The target was the DUF2147 domain-containing protein from Terriglobus roseus.

Target sequence: MRVFGAASLLLMCGFLQLSTNVVRAQQNGILGYWKEPGGSVIHVATCGKDVCATLAAISPTAPGRVDNNNPDAGLRTRSLCGLRLGEGFQMVNPTKAEDGKLYDPKSGRTYNGRMESHGDVLSLRGYVGISLLGRTEKWNRTSETAVCKQ

Starting minibinder sequence: DDDDGSAFNRAARRIARALADAAEEESGEPFSRKQRRALLAVTKRAIREDGDIESPGVDDPSGVKDLARAVKRYFQRLGFDEPLVYDALDELIN

The predicted pose of the binder on its target:
């Protein structure tokens, strides 16, 4: 008669309970690093009283590293790395900022912008005139580091 | 306003009104005068930047349809994602 199971059952349940109070507020708001669908990394941070978005890393598969679609010919040779893509956002609460401007280097267009986070997803809406006339992109929170200076 | 008397400006105002009316019906909130001016400005820009506008027929509602198609192409090119915008334009086109 063998009694293997009796000694191994006694205390394992108690220790697993310690991990159930995982902190629920780990991810906060719109600030931080976000990966856009093309694979580039954007840093959303305070800039004075506003919120700004800066290109922190260019995707390895990006079509280029300069702002060659800019409507101003004098700006077409500037580097995209470290470029401020978003500015003037007014923080409404930790998860929402409104009334900003967004520059899209792919199209060379500037939009009105707002952003809102839900956990690890940032919804970034670029629009013209009124928010109805726009498009929303979803960016994913990332731990990837900035490789662009500044 | 009959100073510019242009079919373009009249058509642009009609398109912008259709967009505003659809949005107000959906939300239940009236547009402000500022919002209406912004919508008209975007509508005119959409027509100008389409780049494929031909002269409309001389005398008719088909000019509005052609300009509404131009606005729709512009919004589609920019990837605008509100279905009610396209529904309102389609009512003008169809």

All structures and outcomes described here came from a computational model and remain plausible predictions, untested by experiment.

The first variant combined the binder mutations p.Glu49Tyr and p.Tyr74Asp, and ranked far worse than the starting design, which remained the parent. Glu49 in helix 2 had formed a salt bridge with the target's Arg109, while Tyr74 in helix 3 had grazed the same arginine. The variant could not be placed reliably on the target. Loss of the charge pair was a possible cause, but the two mutations could not be judged separately.

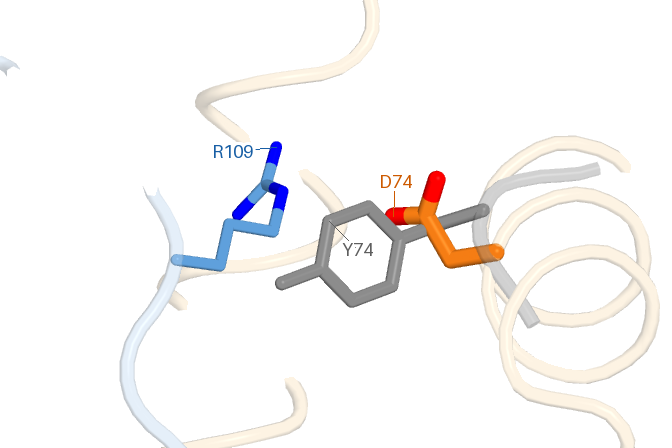
p.Tyr74Asp near target Arg109, overlaid on the parent's pose, with the old side chain gray, the new one orange and target residues blue. Throughout, dashed lines are the polar contacts of just the one model drawn; only those that persist from model to model count as bonds in the text.

With p.Arg45Ile in helix 2, predicted binding was improved, and this variant became the parent. Neither side chain made steady contact with the target, but the binder's Leu39 now packed against the target's Ile130. The benefit may have been indirect, through better seating of the helix or the removal of a positive charge from a binder facing several target arginines.

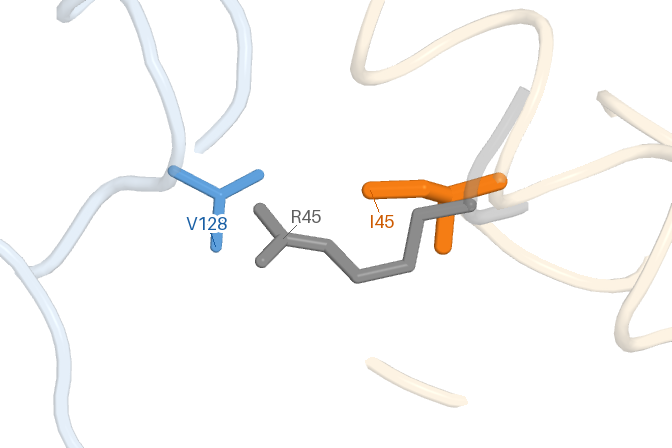
p.Arg45Ile with target Val128.

The loop mutation p.Glu82Arg greatly reduced predicted binding and was discarded. Glu82 had paired with the target's Arg125 and rested against its Leu132. The model found no dependable arrangement for the variant, plausibly because the charge reversal turned attraction to Arg125 into repulsion.

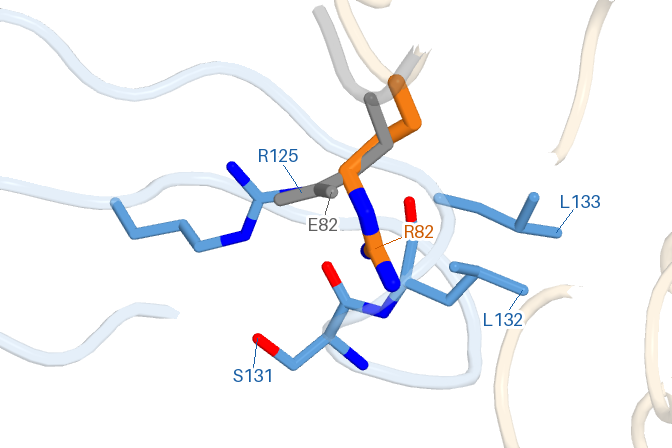
p.Glu82Arg on the parent's pose, with target Arg125, Ser131, Leu132 and Leu133.

Together, p.Phe31Leu and p.Leu39Val ranked better, and both were carried forward. Loop residue Phe31 had packed on the target's Ile130, which Leu31 only brushed. In helix 2, Val39 kept the contact with Ile130 but no longer reached the target's Leu133. The binder's Val42 and Leu84 also lost their packing on target Leu133 and Leu132, respectively. These losses did not explain the gain, and neither mutation could be credited alone.

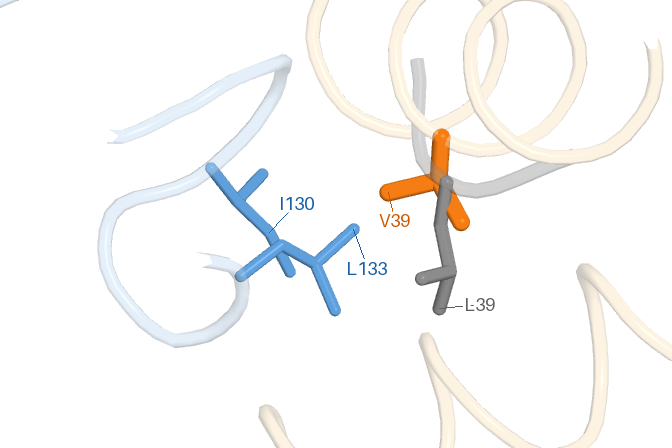
p.Leu39Val with target Ile130 and Leu133.

The p.Glu82Met variant was inferior by the score and was not kept. In this parent, Glu82 packed on the target's Leu132 without a steady salt bridge, and methionine shifted to the neighboring Leu133. The binder's Leu78 and Phe80 picked up the target's Tyr111, and Phe80 also reached its Arg135. However, the binder's Asp81 lost its salt bridge to target Arg125, its backbone hydrogen bond to Gly134 and its packing on Arg135. The new packing apparently did not compensate for loosening this polar anchor.

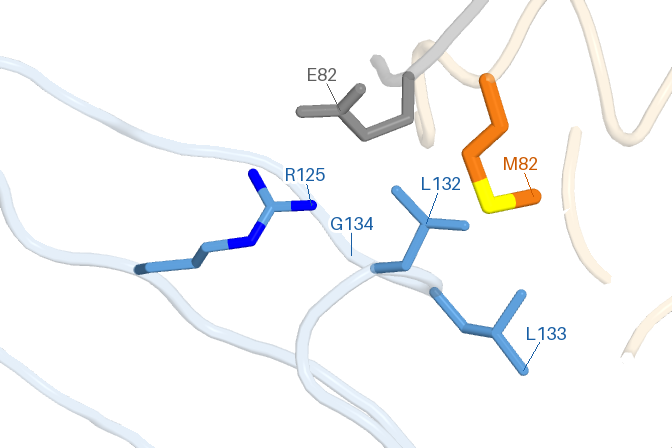
p.Glu82Met with target Arg125, Leu132, Leu133 and Gly134.

Predicted binding was essentially unchanged by p.Thr43Val in helix 2, and the parent was retained. Exchanging a hydroxyl for a methyl group preserved the side chain's shape, and neither residue engaged the target steadily.

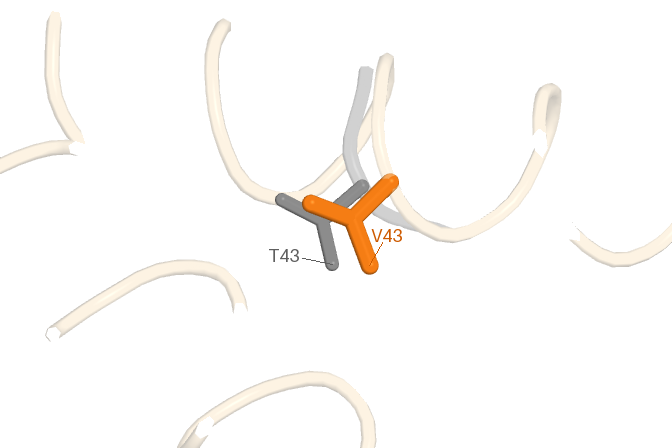
p.Thr43Val, with no target residue near enough to be drawn.

The next variant, p.Phe80Gln, ranked worse and was set aside. From its loop, Phe80 had lain against the target's Val128, Leu133 and Gly134. Glutamine kept the contacts with Leu133 and Gly134 and added a hydrogen bond to the backbone of target Leu132, while the binder's Leu78 gained the target's Tyr111. The contact with Val128 disappeared, however. An aromatic ring probably covered this hydrophobic patch better than an amide, which must give up favorable interactions with water when buried.

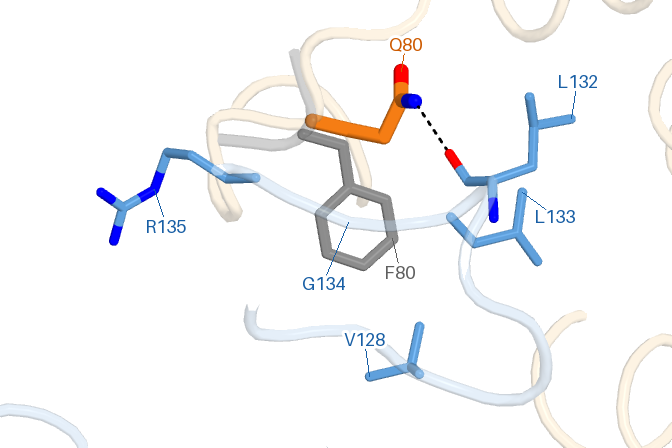
p.Phe80Gln with target Val128, Leu132, Leu133, Gly134 and Arg135.

The loop mutation p.Pro61Ala left the ranking about the same and was not adopted. Neither residue had a stable partner on the target. The binder's Val42 regained its packing on the target's Leu133, without evident benefit.

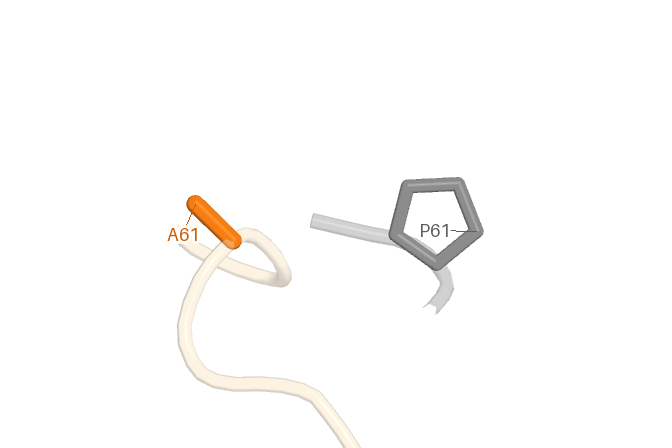
p.Pro61Ala, with the parent laid onto the variant's pose and no target residue close enough to show.

When p.Glu49Tyr was made alone, predicted binding was sharply reduced, and the parent stood. Tyrosine could not reproduce the salt bridge from Glu49 to the target's Arg109, and no reliable complex emerged. This mutation was therefore damaging even with the binder's Tyr74 intact, suggesting that the charge pair helped fix the binder's orientation.

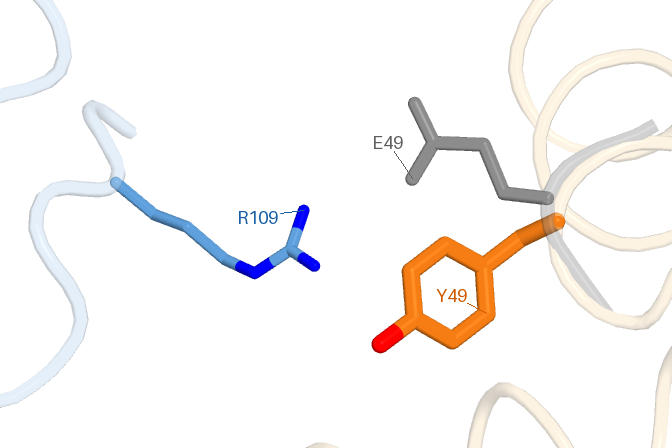
p.Glu49Tyr on the parent's pose, with target Arg109.

In helix 1, p.Ala23Ser made no appreciable difference to predicted binding, so alanine stayed. Both residues packed on the target's Leu132. Serine is little larger than alanine, and the site seemed to tolerate its hydroxyl.

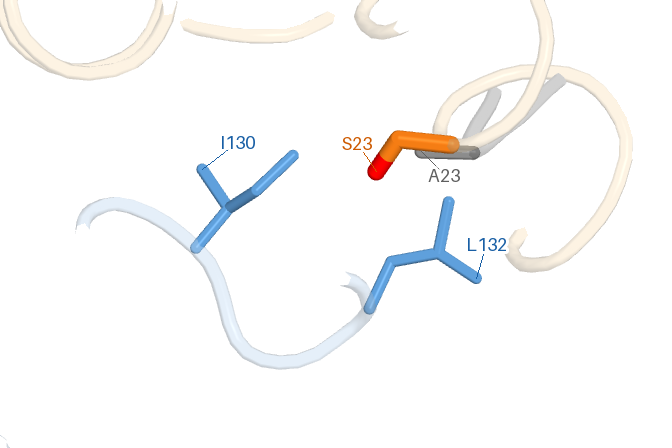
p.Ala23Ser with target Ile130 and Leu132.

Another helix 1 mutation, p.Leu19Ser, was far inferior by the score and was dropped. Leu19 had made only glancing contact with the target's Leu132 and Leu133, yet the serine variant had no convincing placement. Such light contact hardly accounted for so large an effect. Leucine may instead have supported the binder's hydrophobic core, holding the interface helices in position.

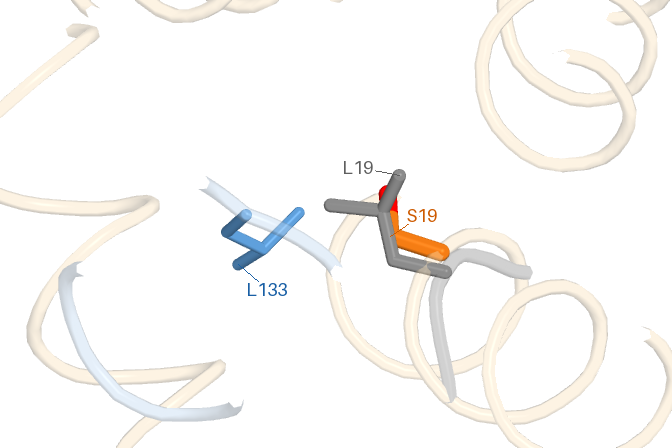
p.Leu19Ser on the parent's pose, with target Leu133.

The variant carrying p.Val39Tyr and p.Phe75Lys ranked much worse and went no further. Val39 had packed on the target's Ile130, and Phe75 in helix 3 on its Leu133. After mutation, the model could not settle on a binding arrangement. A bulky tyrosine might have crowded the target's loop, and lysine might have put a charge against its hydrophobic surface, but their contributions were not separated.

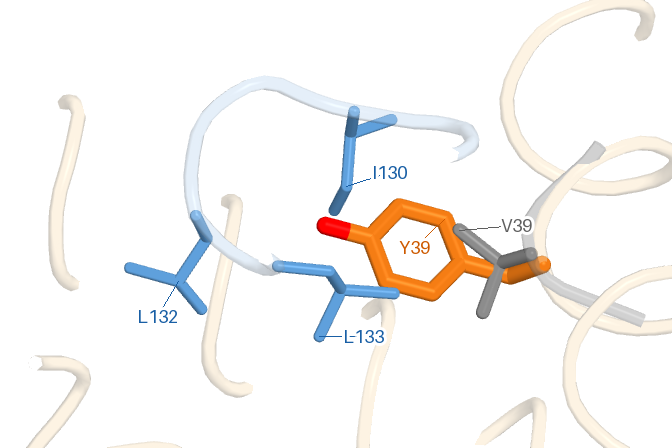
p.Val39Tyr on the parent's pose, with target Ile130, Leu132 and Leu133.

Predicted binding was reduced by p.Leu31Tyr, and leucine was retained. Tyrosine packed against the target's Ile130, which leucine had scarcely reached, so the contacts offered no explanation. Together with the earlier replacement of Phe31, the result suggested that this loop position did not benefit from an aromatic ring.

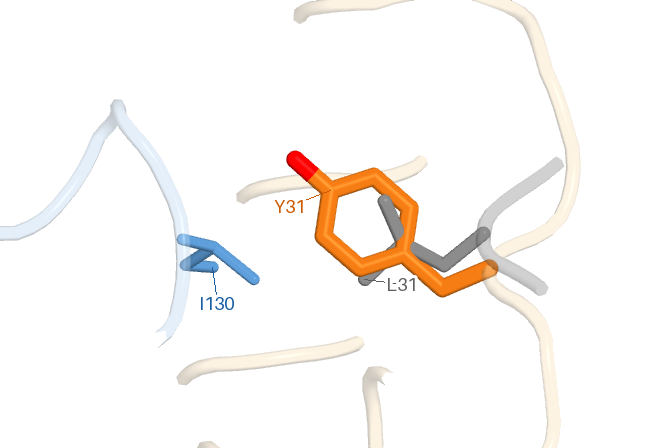
p.Leu31Tyr with target Ile130.

Combining p.Ile45Glu with p.Glu82Pro gave a markedly inferior variant by the score, and neither mutation was kept. Position 45 still lacked steady target contact, and Pro82 packed on the target's Leu132 as glutamate had. Elsewhere, the salt bridge between the binder's Glu49 and the target's Arg109 was lost. A new negative charge one helical turn from Glu49 could have disturbed it, or proline could have reshaped its own loop and shifted the binder.

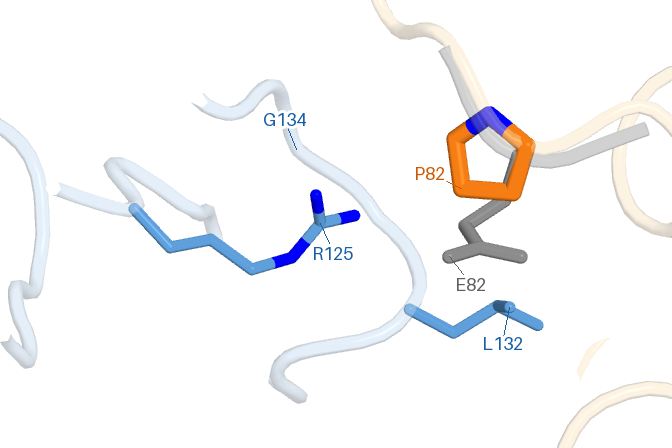
p.Glu82Pro with target Arg125, Leu132 and Gly134.

With p.Gln35Glu and p.Leu78Pro, predicted binding was strongly reduced, and the parent was again retained. Gln35 in helix 2 had rested on the target's Ile130, and Leu78 in helix 3 on its Arg109. The variant's position on the target was uncertain. Proline lacks the backbone hydrogen that a helix uses for hydrogen bonding, and glutamate would bring a charge beside a nonpolar residue, so either could have contributed.

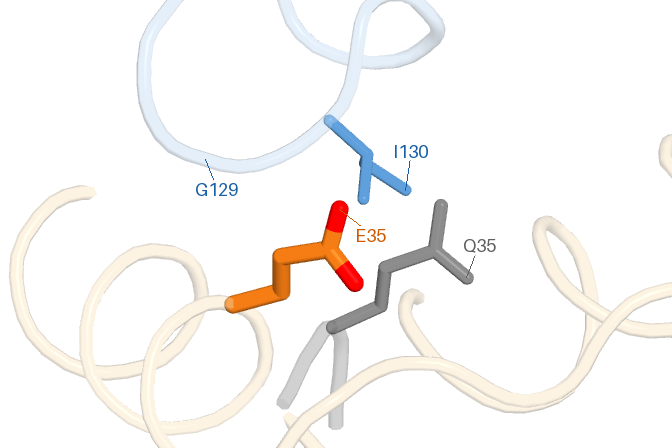
p.Gln35Glu on the parent's pose, with target Gly129 and Ile130.

The pairing of p.Glu49Asp and p.Asp81Tyr ranked far worse and was discarded. Asp49 kept the negative charge but lost the salt bridge to the target's Arg109, perhaps because it was too short. Tyr81 preserved none of the loop aspartate's interactions with the target: the salt bridge to Arg125, the hydrogen bonds to the backbone of Gly134 and Thr136, and the packing on Arg135. The binder's Leu78 and Phe80 gained contact with the target's Tyr111, evidently too little to offset losing both acidic anchors.

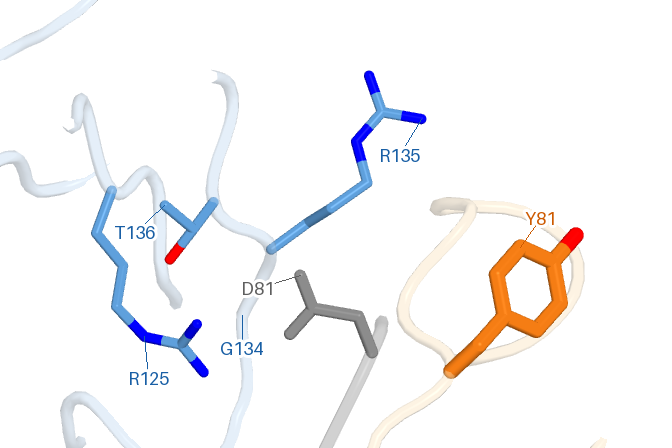
p.Asp81Tyr with target Arg125, Gly134, Arg135 and Thr136.

For p.Ala23Val together with p.Val39Asn, predicted binding was substantially reduced, and neither was adopted. Val23 kept the contact with the target's Leu132 and extended to its Ile130. Asn39 only skimmed the target's Gly129, Ile130 and Leu133, whereas valine had packed on Ile130. A polar amide probably suited this nonpolar loop poorly, although crowding by the larger residue at position 23 could not be excluded.

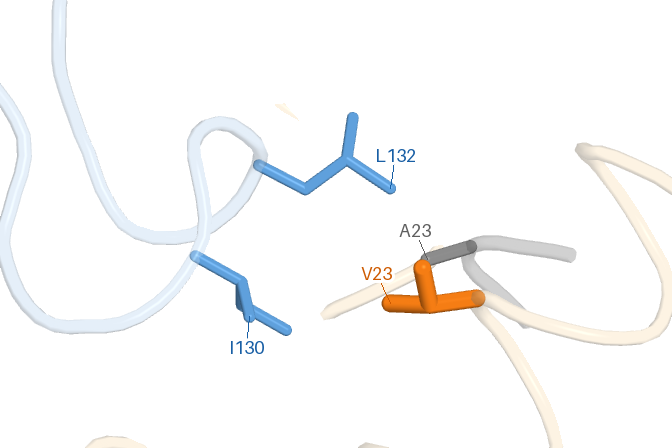
p.Ala23Val with target Ile130 and Leu132.

The p.Glu82Ile variant ranked about level with the parent and did not replace it. Like methionine, isoleucine packed on the target's Leu133 instead of its Leu132, and the binder's Leu78 and Phe80 reached the target's Tyr111. Here, though, the binder's Asp81 lost only its hydrogen bond to the backbone of target Thr136. Position 82 thus did not require an acid, and the survival of most of the Asp81 interactions may explain why isoleucine fared better than methionine.

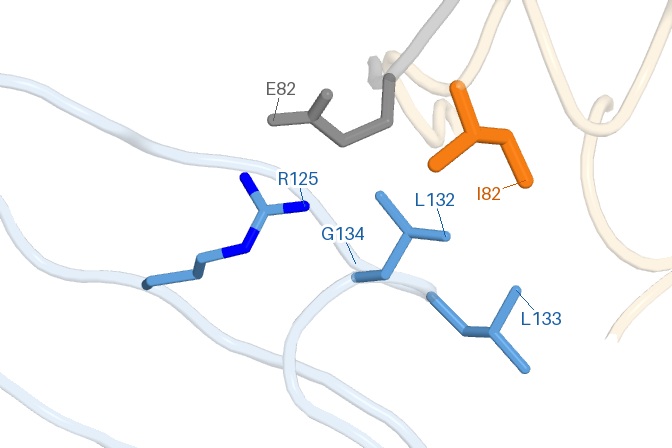
p.Glu82Ile with target Arg125, Leu132, Leu133 and Gly134.

The best design overall carried p.Phe31Leu, p.Leu39Val and p.Arg45Ile. It ranked far better than the starting design, and its interface was predicted with confidence.

Final sequence: DDDDGSAFNRAARRIARALADAAEEESGEPLSRKQRRAVLAVTKIAIREDGDIESPGVDDPSGVKDLARAVKRYFQRLGFDEPLVYDALDELIN

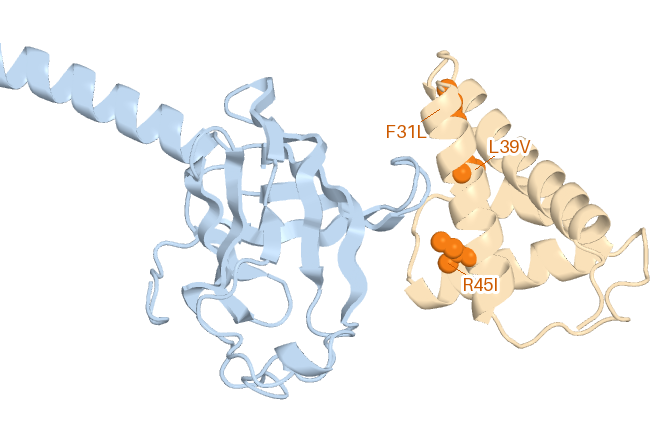
The final complex, with the target pale blue, the binder pale orange and the side chains that differ from the start as orange spheres.

For this target, the predictions favored nonpolar cover for its loop from Val128 to Leu133, flanked by acidic anchors. On the binder, Ala23, Gln35, Ala38, Val39, Val42, Phe75, Phe80, Glu82 and Val85 supplied the packing. The preferred side chains were aromatic at position 80, small at 23, and aliphatic at 31, 39 and 45, although the evidence at 39 came only from paired mutations. Leu19 appeared important despite its slight contact with the target.

One anchor was the binder's Glu49, paired with the target's Arg109, which also received a hydrogen bond from the binder's Tyr74 and packing from its Leu78. The other was the binder's Asp81, which engaged the target's Arg125 and the backbone of its Gly134 and Thr136. The predictions disfavored disturbing these anchors, placing a positive charge at position 82, or making positions 19 and 80 polar. Extra contacts, such as those with the target's Tyr111, brought no predicted gain when established interactions were given up in exchange.